User: How can a small helical binder grip a site where exposed aliphatic side chains lie among serines, lysines and arginines? The target is a putative PIN family toxin component of a toxin-antitoxin system, from unclassified Candidatus Omnitrophota.

Target sequence: MKAAIDTNVIVSGLIKSPSCRKVIRALEKKEFVAVVSPAIISELVGVISRPKFKGAINQEIASKIVYALKSQALLVRPSVKIDAIKADPDDNMFLEAAITAKANVIVSMDKHLLALVTFRNIPIVLPEEFLKRLHRACR

Starting binder, 91 residues: SKELIKELKKWARELDKEMKKVKKKKKKKKSSDSNDSPVFMFIYFGQSLINEVLNAEEQGVDEAETDEDIKEFIKLAKRMTKILKKMNKNN

Folding the sequences together gives this model.
Amino acid sequence: MKAAIDTNVIVSGLIKSPSCRKVIRALEKKEFVAVVSPAIISELVGVISRPKFKGAINQEIASKIVYALKSQALLVRPSVKIDAIKADPDDNMFLEAAITAKANVIVSMDKHLLALVTFRNIPIVLPEEFLKRLHRACR
Amino acid sequence: SKELIKELKKWARELDKEMKKVKKKKKKKKSSDSNDSPVFMFIYFGQSLINEVLNAEEQGVDEAETDEDIKEFIKLAKRMTKILKKMNKNN
């Protein structure tokens, strides 16, 4: 299973969210392939470097994510430009990465992405629904 | 283009220079409490991706990257370098 993960899921899991931490643990256990792009990595690095997150990020989980990404991420180079979300244009990078990778799912807590429900037959789901789908695929 | 690859190489060298400064400062401090480690870990990952792109270009994979792809890697390298310079200035 290939999944494009919104940075808000990764950041929330680094800090405190139980459901987002379960997504991170699933990646760590190699239960799915994380779709990334240069734009997605740039946003993630930028967000975690903000002063408000200093000292809030769980270092052990961060180390495990980086290790898992080095071994389990699919780096895509989106050739398509998508302008489906006008309220927050940065969210379109997850659609672009998902389409390019032929991802099975997009995982997000962002209301603009979730409001699409699906994008070109790719479901956009909350972390808890993603985990249910992942467990069904493991059967 | 070859010009964009040269620019990416330039920023990769700047990034590597700043990464080496971070590693050098950690050695001198002999600190067990590395409170900047999460940011450094993700930057290290980003650096590895850029180096993979540059290695592929050197080995003659001629059509691997478009100009737009290379521009996105340049943006990534610039952003990570800026973050590291800020961290190194404060240390």

Advisor: It has to cover the greasy surface while leaving polar groups access to partners or water. All the structures and outcomes here are computed predictions, untested by experiment. Each mutant is compared with its parent, the best binder up to that point.

User: Binder Asn35 has no steady contact, while Glu65 packs and forms a salt bridge with target Arg77. Is N35Q+E65Y a better binder?

Advisor: Yes, it is predicted to be better, and it becomes the parent. Gln35 hydrogen-bonds to the backbone of target Ile48 and rests against Lys54. Tyr65 lies against target Arg77, which gains a salt bridge to binder Asp69 and a hydrogen bond to the Ala64 backbone. Glutamine's reach and this rearrangement may both contribute.

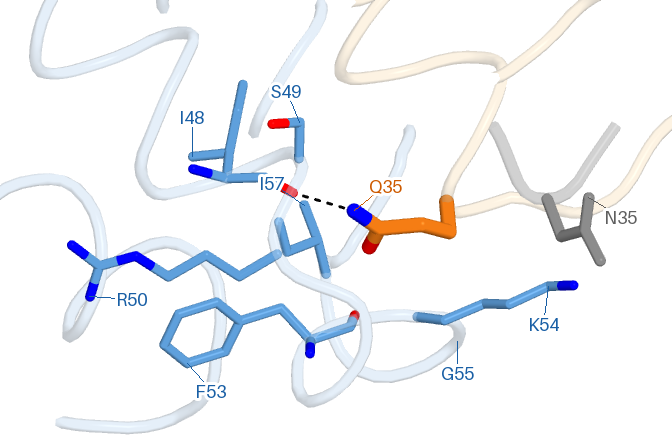
N35Q near target Ile48, Arg50 and Lys54, with the old side chain gray, the new one orange and target residues blue. Dashes in these pictures mark polar contacts in a single prediction; the discussion ignores those that don't recur across predictions.

User: Binder Asp33 makes no lasting contact, and Phe42 nestles among target Leu14, Leu44, Ile48, Ala62, Ile65 and Val66. True or false: D33T+F42L strengthens binding.

Advisor: False; predicted binding weakens. Thr33 also stays off the target. Leu42 picks up target Val45 but loses Leu14, Ala62 and Ile65, so it probably fills this hydrophobic pocket less fully than the ring.

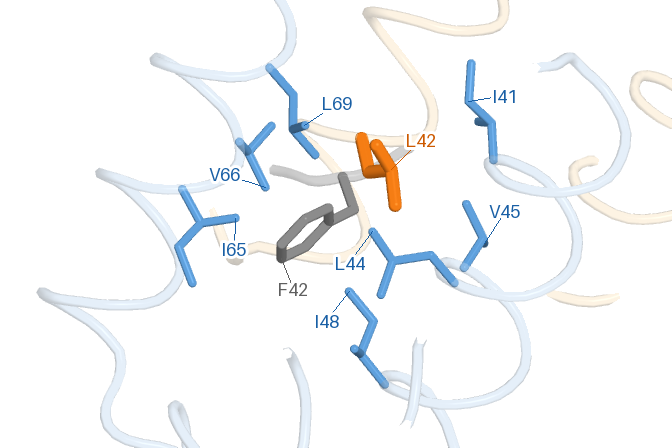
F42L among target Leu44, Val45, Ile48 and Val66.

User: Binder Gln35 bonds to the target's Ile48 backbone and touches Lys54. Would Q35H help or hurt?

Advisor: Neither, really, in the prediction, so the parent stays. His35 has no steady contact, which suggests that glutamine's hydrogen bond is worth little in this parent.

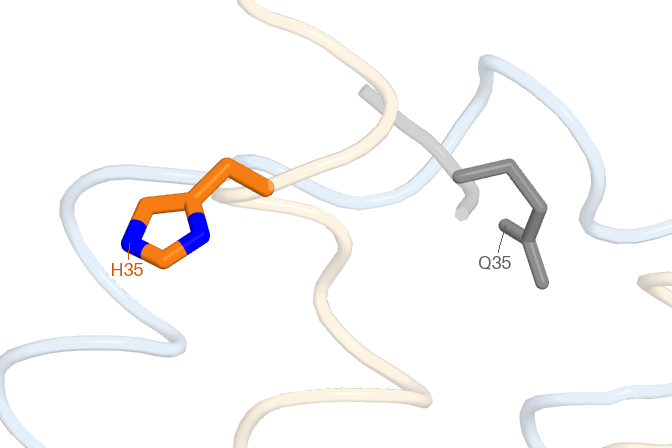
Q35H, with no target residue close enough to draw.

User: Binder Phe42 occupies the pocket, and Asp69 pairs with target Arg77. With F42D+D69P, would binding remain the same?

Advisor: No, it is predicted to fall sharply. No reliable pose emerges, so the new contacts are unknown. Burying a carboxylate among hydrocarbons is costly, while proline removes the salt-bridging charge and may disrupt the binder's third helix. Either could be responsible.

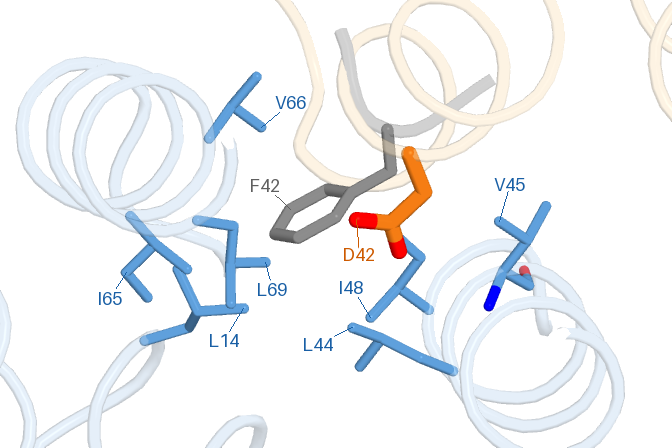
F42D amid target Leu14, Leu44, Ile48 and Val66.

User: Binder Phe73 lies against target Pro38 and Arg77. Does F73Y make a better binder?

Advisor: Yes, the prediction improves, and Tyr73 is carried forward. It keeps both partners, while binder Glu72 loses touch with target Pro38 and binder Arg79 loses a hydrogen bond to target Ser42. A hydroxyl may suit this partly polar edge, but the contacts don't explain the gain.

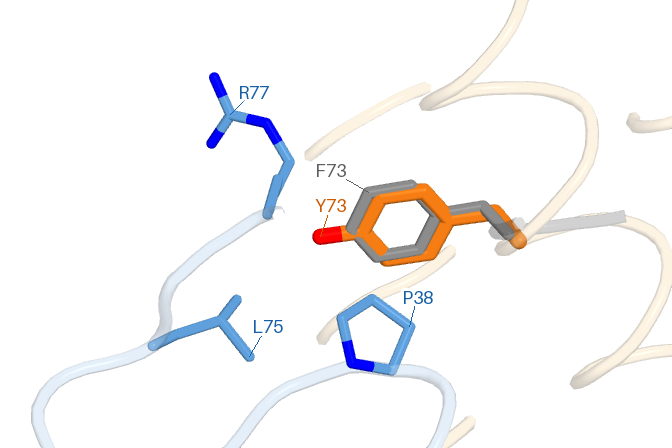
F73Y beside target Pro38, Leu75 and Arg77.

User: In this parent, binder Gln35 has no steady partner and Phe42 still fills the pocket. True or false: Q35M+F42Y tightens binding.

Advisor: False; modelled binding is much weaker. Met35 meets target Ser49, Phe53 and Lys54, while Tyr42 loses Leu14 and Ala62. The likelier culprit is a hydroxyl with no partner in a nonpolar pocket, though methionine's effect isn't isolated.

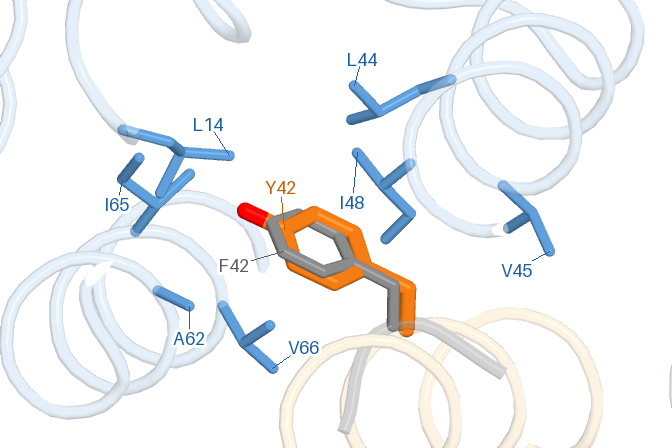
F42Y among target Leu14, Ile48, Ala62 and Ile65.

User: Binder Pro38 touches target Ile57, Gln59 and Ala62, next to Phe42 in the pocket. Would P38W+F42I help or hurt?

Advisor: Hurt, and badly, according to the prediction. Trp38 reaches target Leu14 and Ile48, but Ile42 lets go of Leu14, Ala62 and Ile65. Binder Gln35 and Arg79 also gain hydrogen bonds. Apparently none of this replaces the phenyl ring, and tryptophan's bulk may itself be a burden.

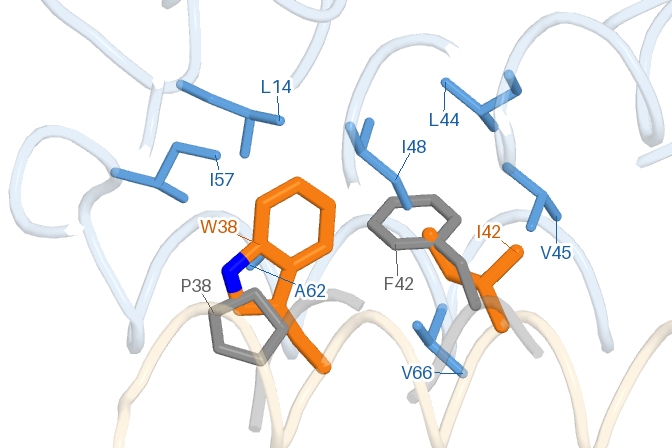
P38W+F42I near target Leu14, Ile48, Ile57 and Ala62.

User: Binder Met41 rests on target Gln59, Ala62 and Ser63, and the Ala64 backbone bonds to target Arg77. Would M41R+A64V leave binding the same?

Advisor: Yes, predicted binding is about the same, and the parent is kept. Arg41 contacts only target Ser63, perhaps offsetting lost packing with its new hydrogen bond there. Val64 preserves the bond to Arg77, which needs only the main chain.

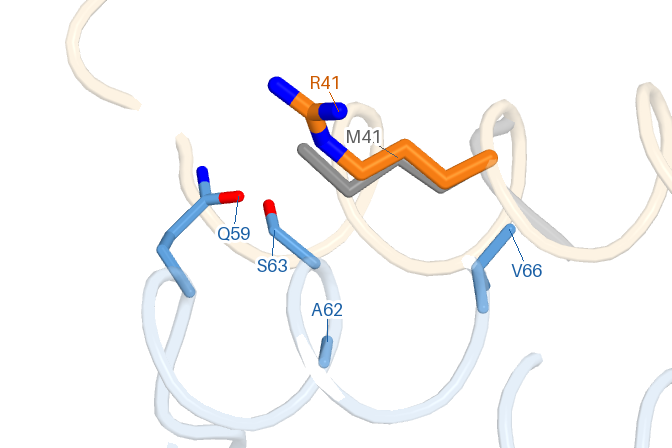
M41R beside target Gln59, Ala62, Ser63 and Val66.

User: Binder Pro38 sits against target Ile57, Gln59 and Ala62, and Ile43 against Val45. Is P38A+I43L better than the parent?

Advisor: No, they are predicted to be on par, so neither substitution is kept. Ala38 only grazes the target, and Leu43 still covers target Val45. Binder Ser34 and Gln35 gain hydrogen bonds to the target backbone, possibly compensating for the thinner packing.

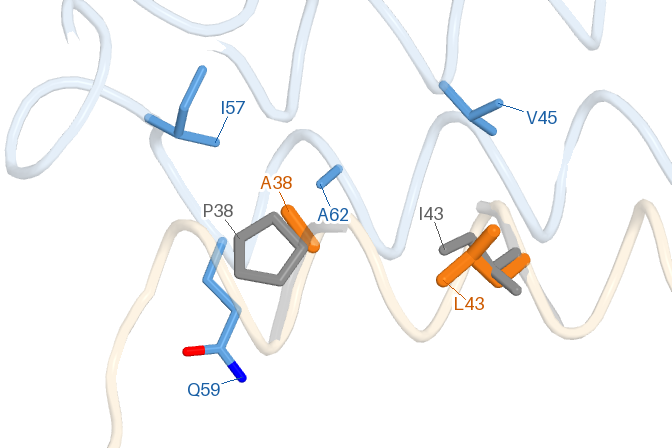
P38A+I43L near target Val45, Ile57, Gln59 and Ala62.

User: Binder Phe42 is in its pocket, and Gly46 just brushes target Ile41. True or false: F42V+G46S strengthens binding.

Advisor: False; predicted binding is far weaker, with no trustworthy pose to inspect. Valine probably underfills the pocket, and serine might crowd a spot where glycine allows close approach.

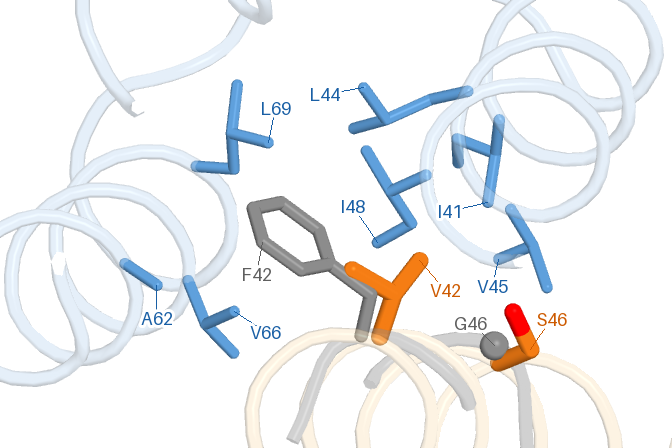
F42V+G46S among target Ile41, Leu44, Val45 and Val66.

User: Binder Phe45 contacts target Ile41, Leu69 and Lys70, while Leu76 contacts Ile41 and Ser42. Would F45S+L76M help or hurt?

Advisor: It is expected to hurt greatly, and the placement of the binder becomes uncertain. Methionine preserves leucine's hydrophobic character, so I suspect serine, which is too small and polar to cover the ring's patch.

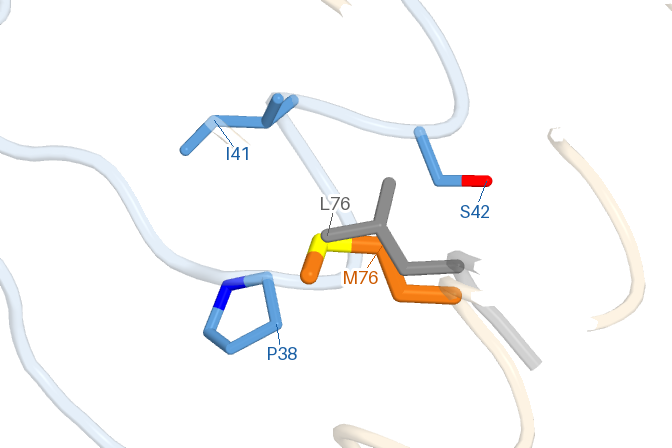
L76M near target Pro38, Ile41 and Ser42.

User: Binder Phe45 covers that same patch, and Leu49 meets target Leu75. Would binding be unchanged by F45I+L49G?

Advisor: No, computed binding drops steeply. Ile45 touches target Val66 and Leu69 but misses Ile41 and Lys70, and Gly49 has no steady contact. Both substitutions remove hydrophobic surface, and glycine may also loosen the helix.

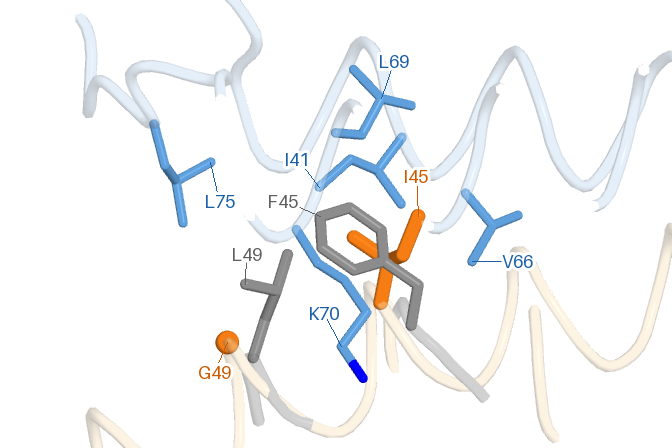
F45I+L49G near target Ile41, Leu69, Lys70 and Leu75.

User: Binder Arg79 leans on target Ser42, bonds to its backbone and forms a salt bridge with Glu43. Is R79K the better binder?

Advisor: No, the two are predicted to be level, and arginine stays. Lys79 keeps only the packing against target Ser42. The lost polar links probably add little, perhaps because water competes for them.

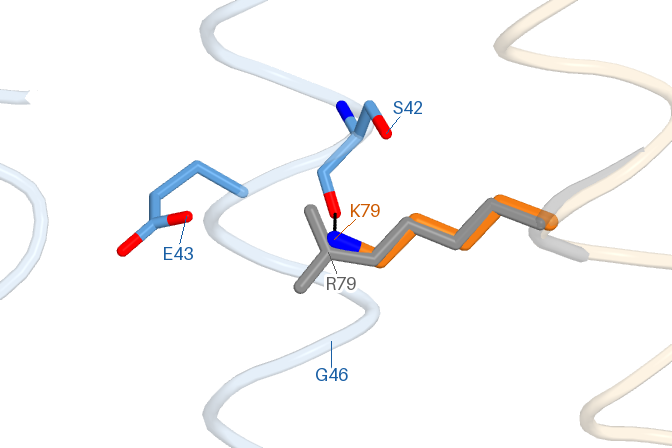
R79K beside target Ser42, Glu43 and Gly46.

User: Binder Val39 touches target Ile48 and Ser49, and Met41 touches Gln59, Ala62 and Ser63. True or false: V39Y+M41K improves binding.

Advisor: False; predicted binding gets weaker. Tyr39 finds no new partners, Lys41 contacts only target Ser63, with a hydrogen bond, and binder Phe42 loses target Ala62. Arginine made the same trade at 41 without an overall loss, so tyrosine's bulk is the stronger suspect.

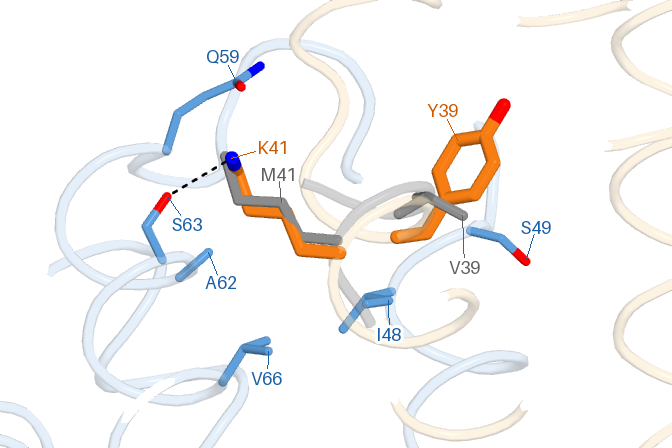
V39Y+M41K near target Ile48, Ser49, Ala62 and Ser63.

User: Binder Pro38 contacts target Ile57, Gln59 and Ala62, while binder Glu57 has no steady partner. Would P38T+E57Q help or hurt?

Advisor: Help, the prediction says, and this mutant becomes the parent. Thr38 keeps target Ile57 and Ala62, and binder Gln57 remains outside the interface. Binder Ser34 now bonds to the backbone of target Ile57, and Gln35 to those of Ile48 and Arg50. Those bonds also appeared with Ala38 without a net gain, so threonine's fuller packing may matter, as may the charge removed at binder position 57.

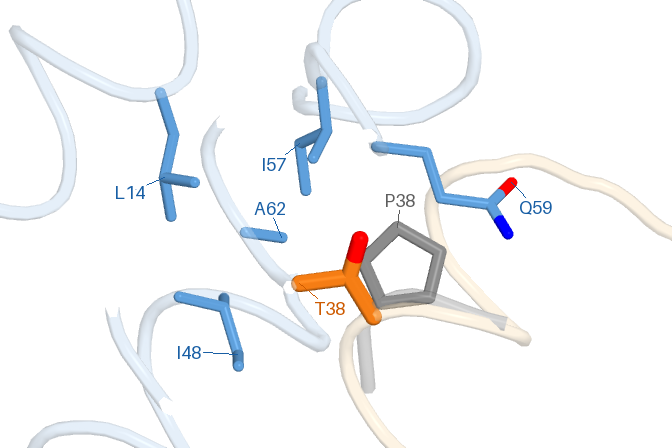
P38T beside target Ile48, Ile57, Gln59 and Ala62.

User: Binder Met80 only skims target Val45. If M80Y were the sole difference, would binding stay the same?

Advisor: No, it is predicted to decrease. Tyr80 packs against target Ser42 and Val45 and bonds to the Ile41 backbone, but binder Leu76 loses target Ile41. The ring may be displacing a more useful contact.

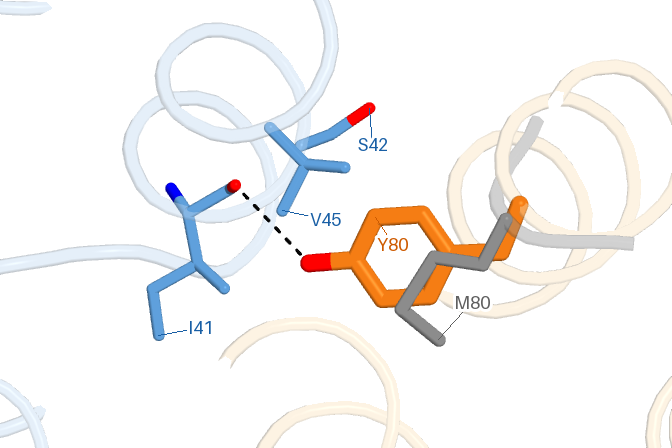
M80Y near target Ile41, Ser42 and Val45.

User: Binder Gln35 now bonds to the target's Ile48 and Arg50 backbone and touches Ser49, Lys54 and Ile57. Binder Val39 meets target Ile48 and Ser49. Is Q35A+V39T a better binder?

Advisor: No, it is predicted to be poorer. Ala35 retains only target Lys54, Thr39 retains only Ser49, and binder Ser34 loses its hydrogen bond. Glutamine may matter more now that it is well engaged, or the loss may come from putting a hydroxyl in place of valine's methyl.

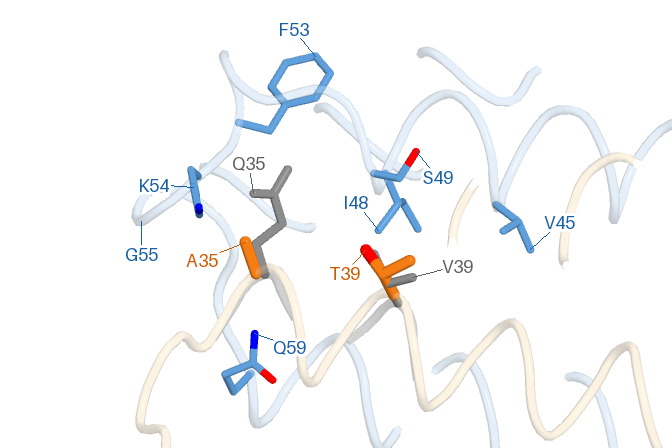
Q35A+V39T near target Ile48, Ser49, Phe53 and Lys54.

User: Which design comes out best overall, and what does this target want?

Advisor: The best carries N35Q+P38T+E57Q+E65Y+F73Y. It is predicted to bind far better than the start, with a confidently modelled interface.

Final binder: SKELIKELKKWARELDKEMKKVKKKKKKKKSSDSQDSTVFMFIYFGQSLINEVLNAQEQGVDEAYTDEDIKEYIKLAKRMTKILKKMNKNN

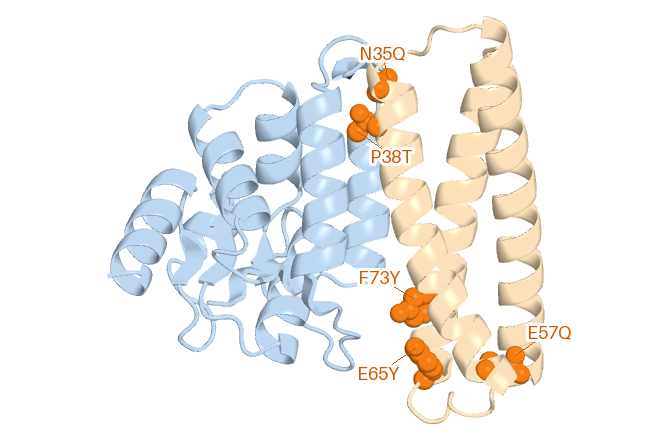
The final complex, with the target pale blue, the binder pale orange and side chains that differ from the start as orange spheres.

The predictions favor a hydrophobic center on the binder's second helix: Phe42 among target Leu44, Ile48, Ile65 and Val66, and Phe45 over target Ile41, Leu69 and Lys70. Every mutant replacing either ring fares worse, although each carries a second substitution. Binder Val39, Leu49 and Leu76 extend this nonpolar surface.

At one edge, they favor compact Thr38, with Ser34 and Gln35 bonding to the target backbone. At the other, they favor Tyr65, Tyr73 and Asp69 around target Arg77; of the retained substitutions, only F73Y shows a gain in isolation. Binder positions 41, 43, 64 and 79 tolerate some change.

The predictions argue against smaller or more polar side chains at binder positions 42 and 45, and against tyrosine at 80 and probably 39. Extra hydrogen bonds are not enough when they come at the expense of hydrophobic fit.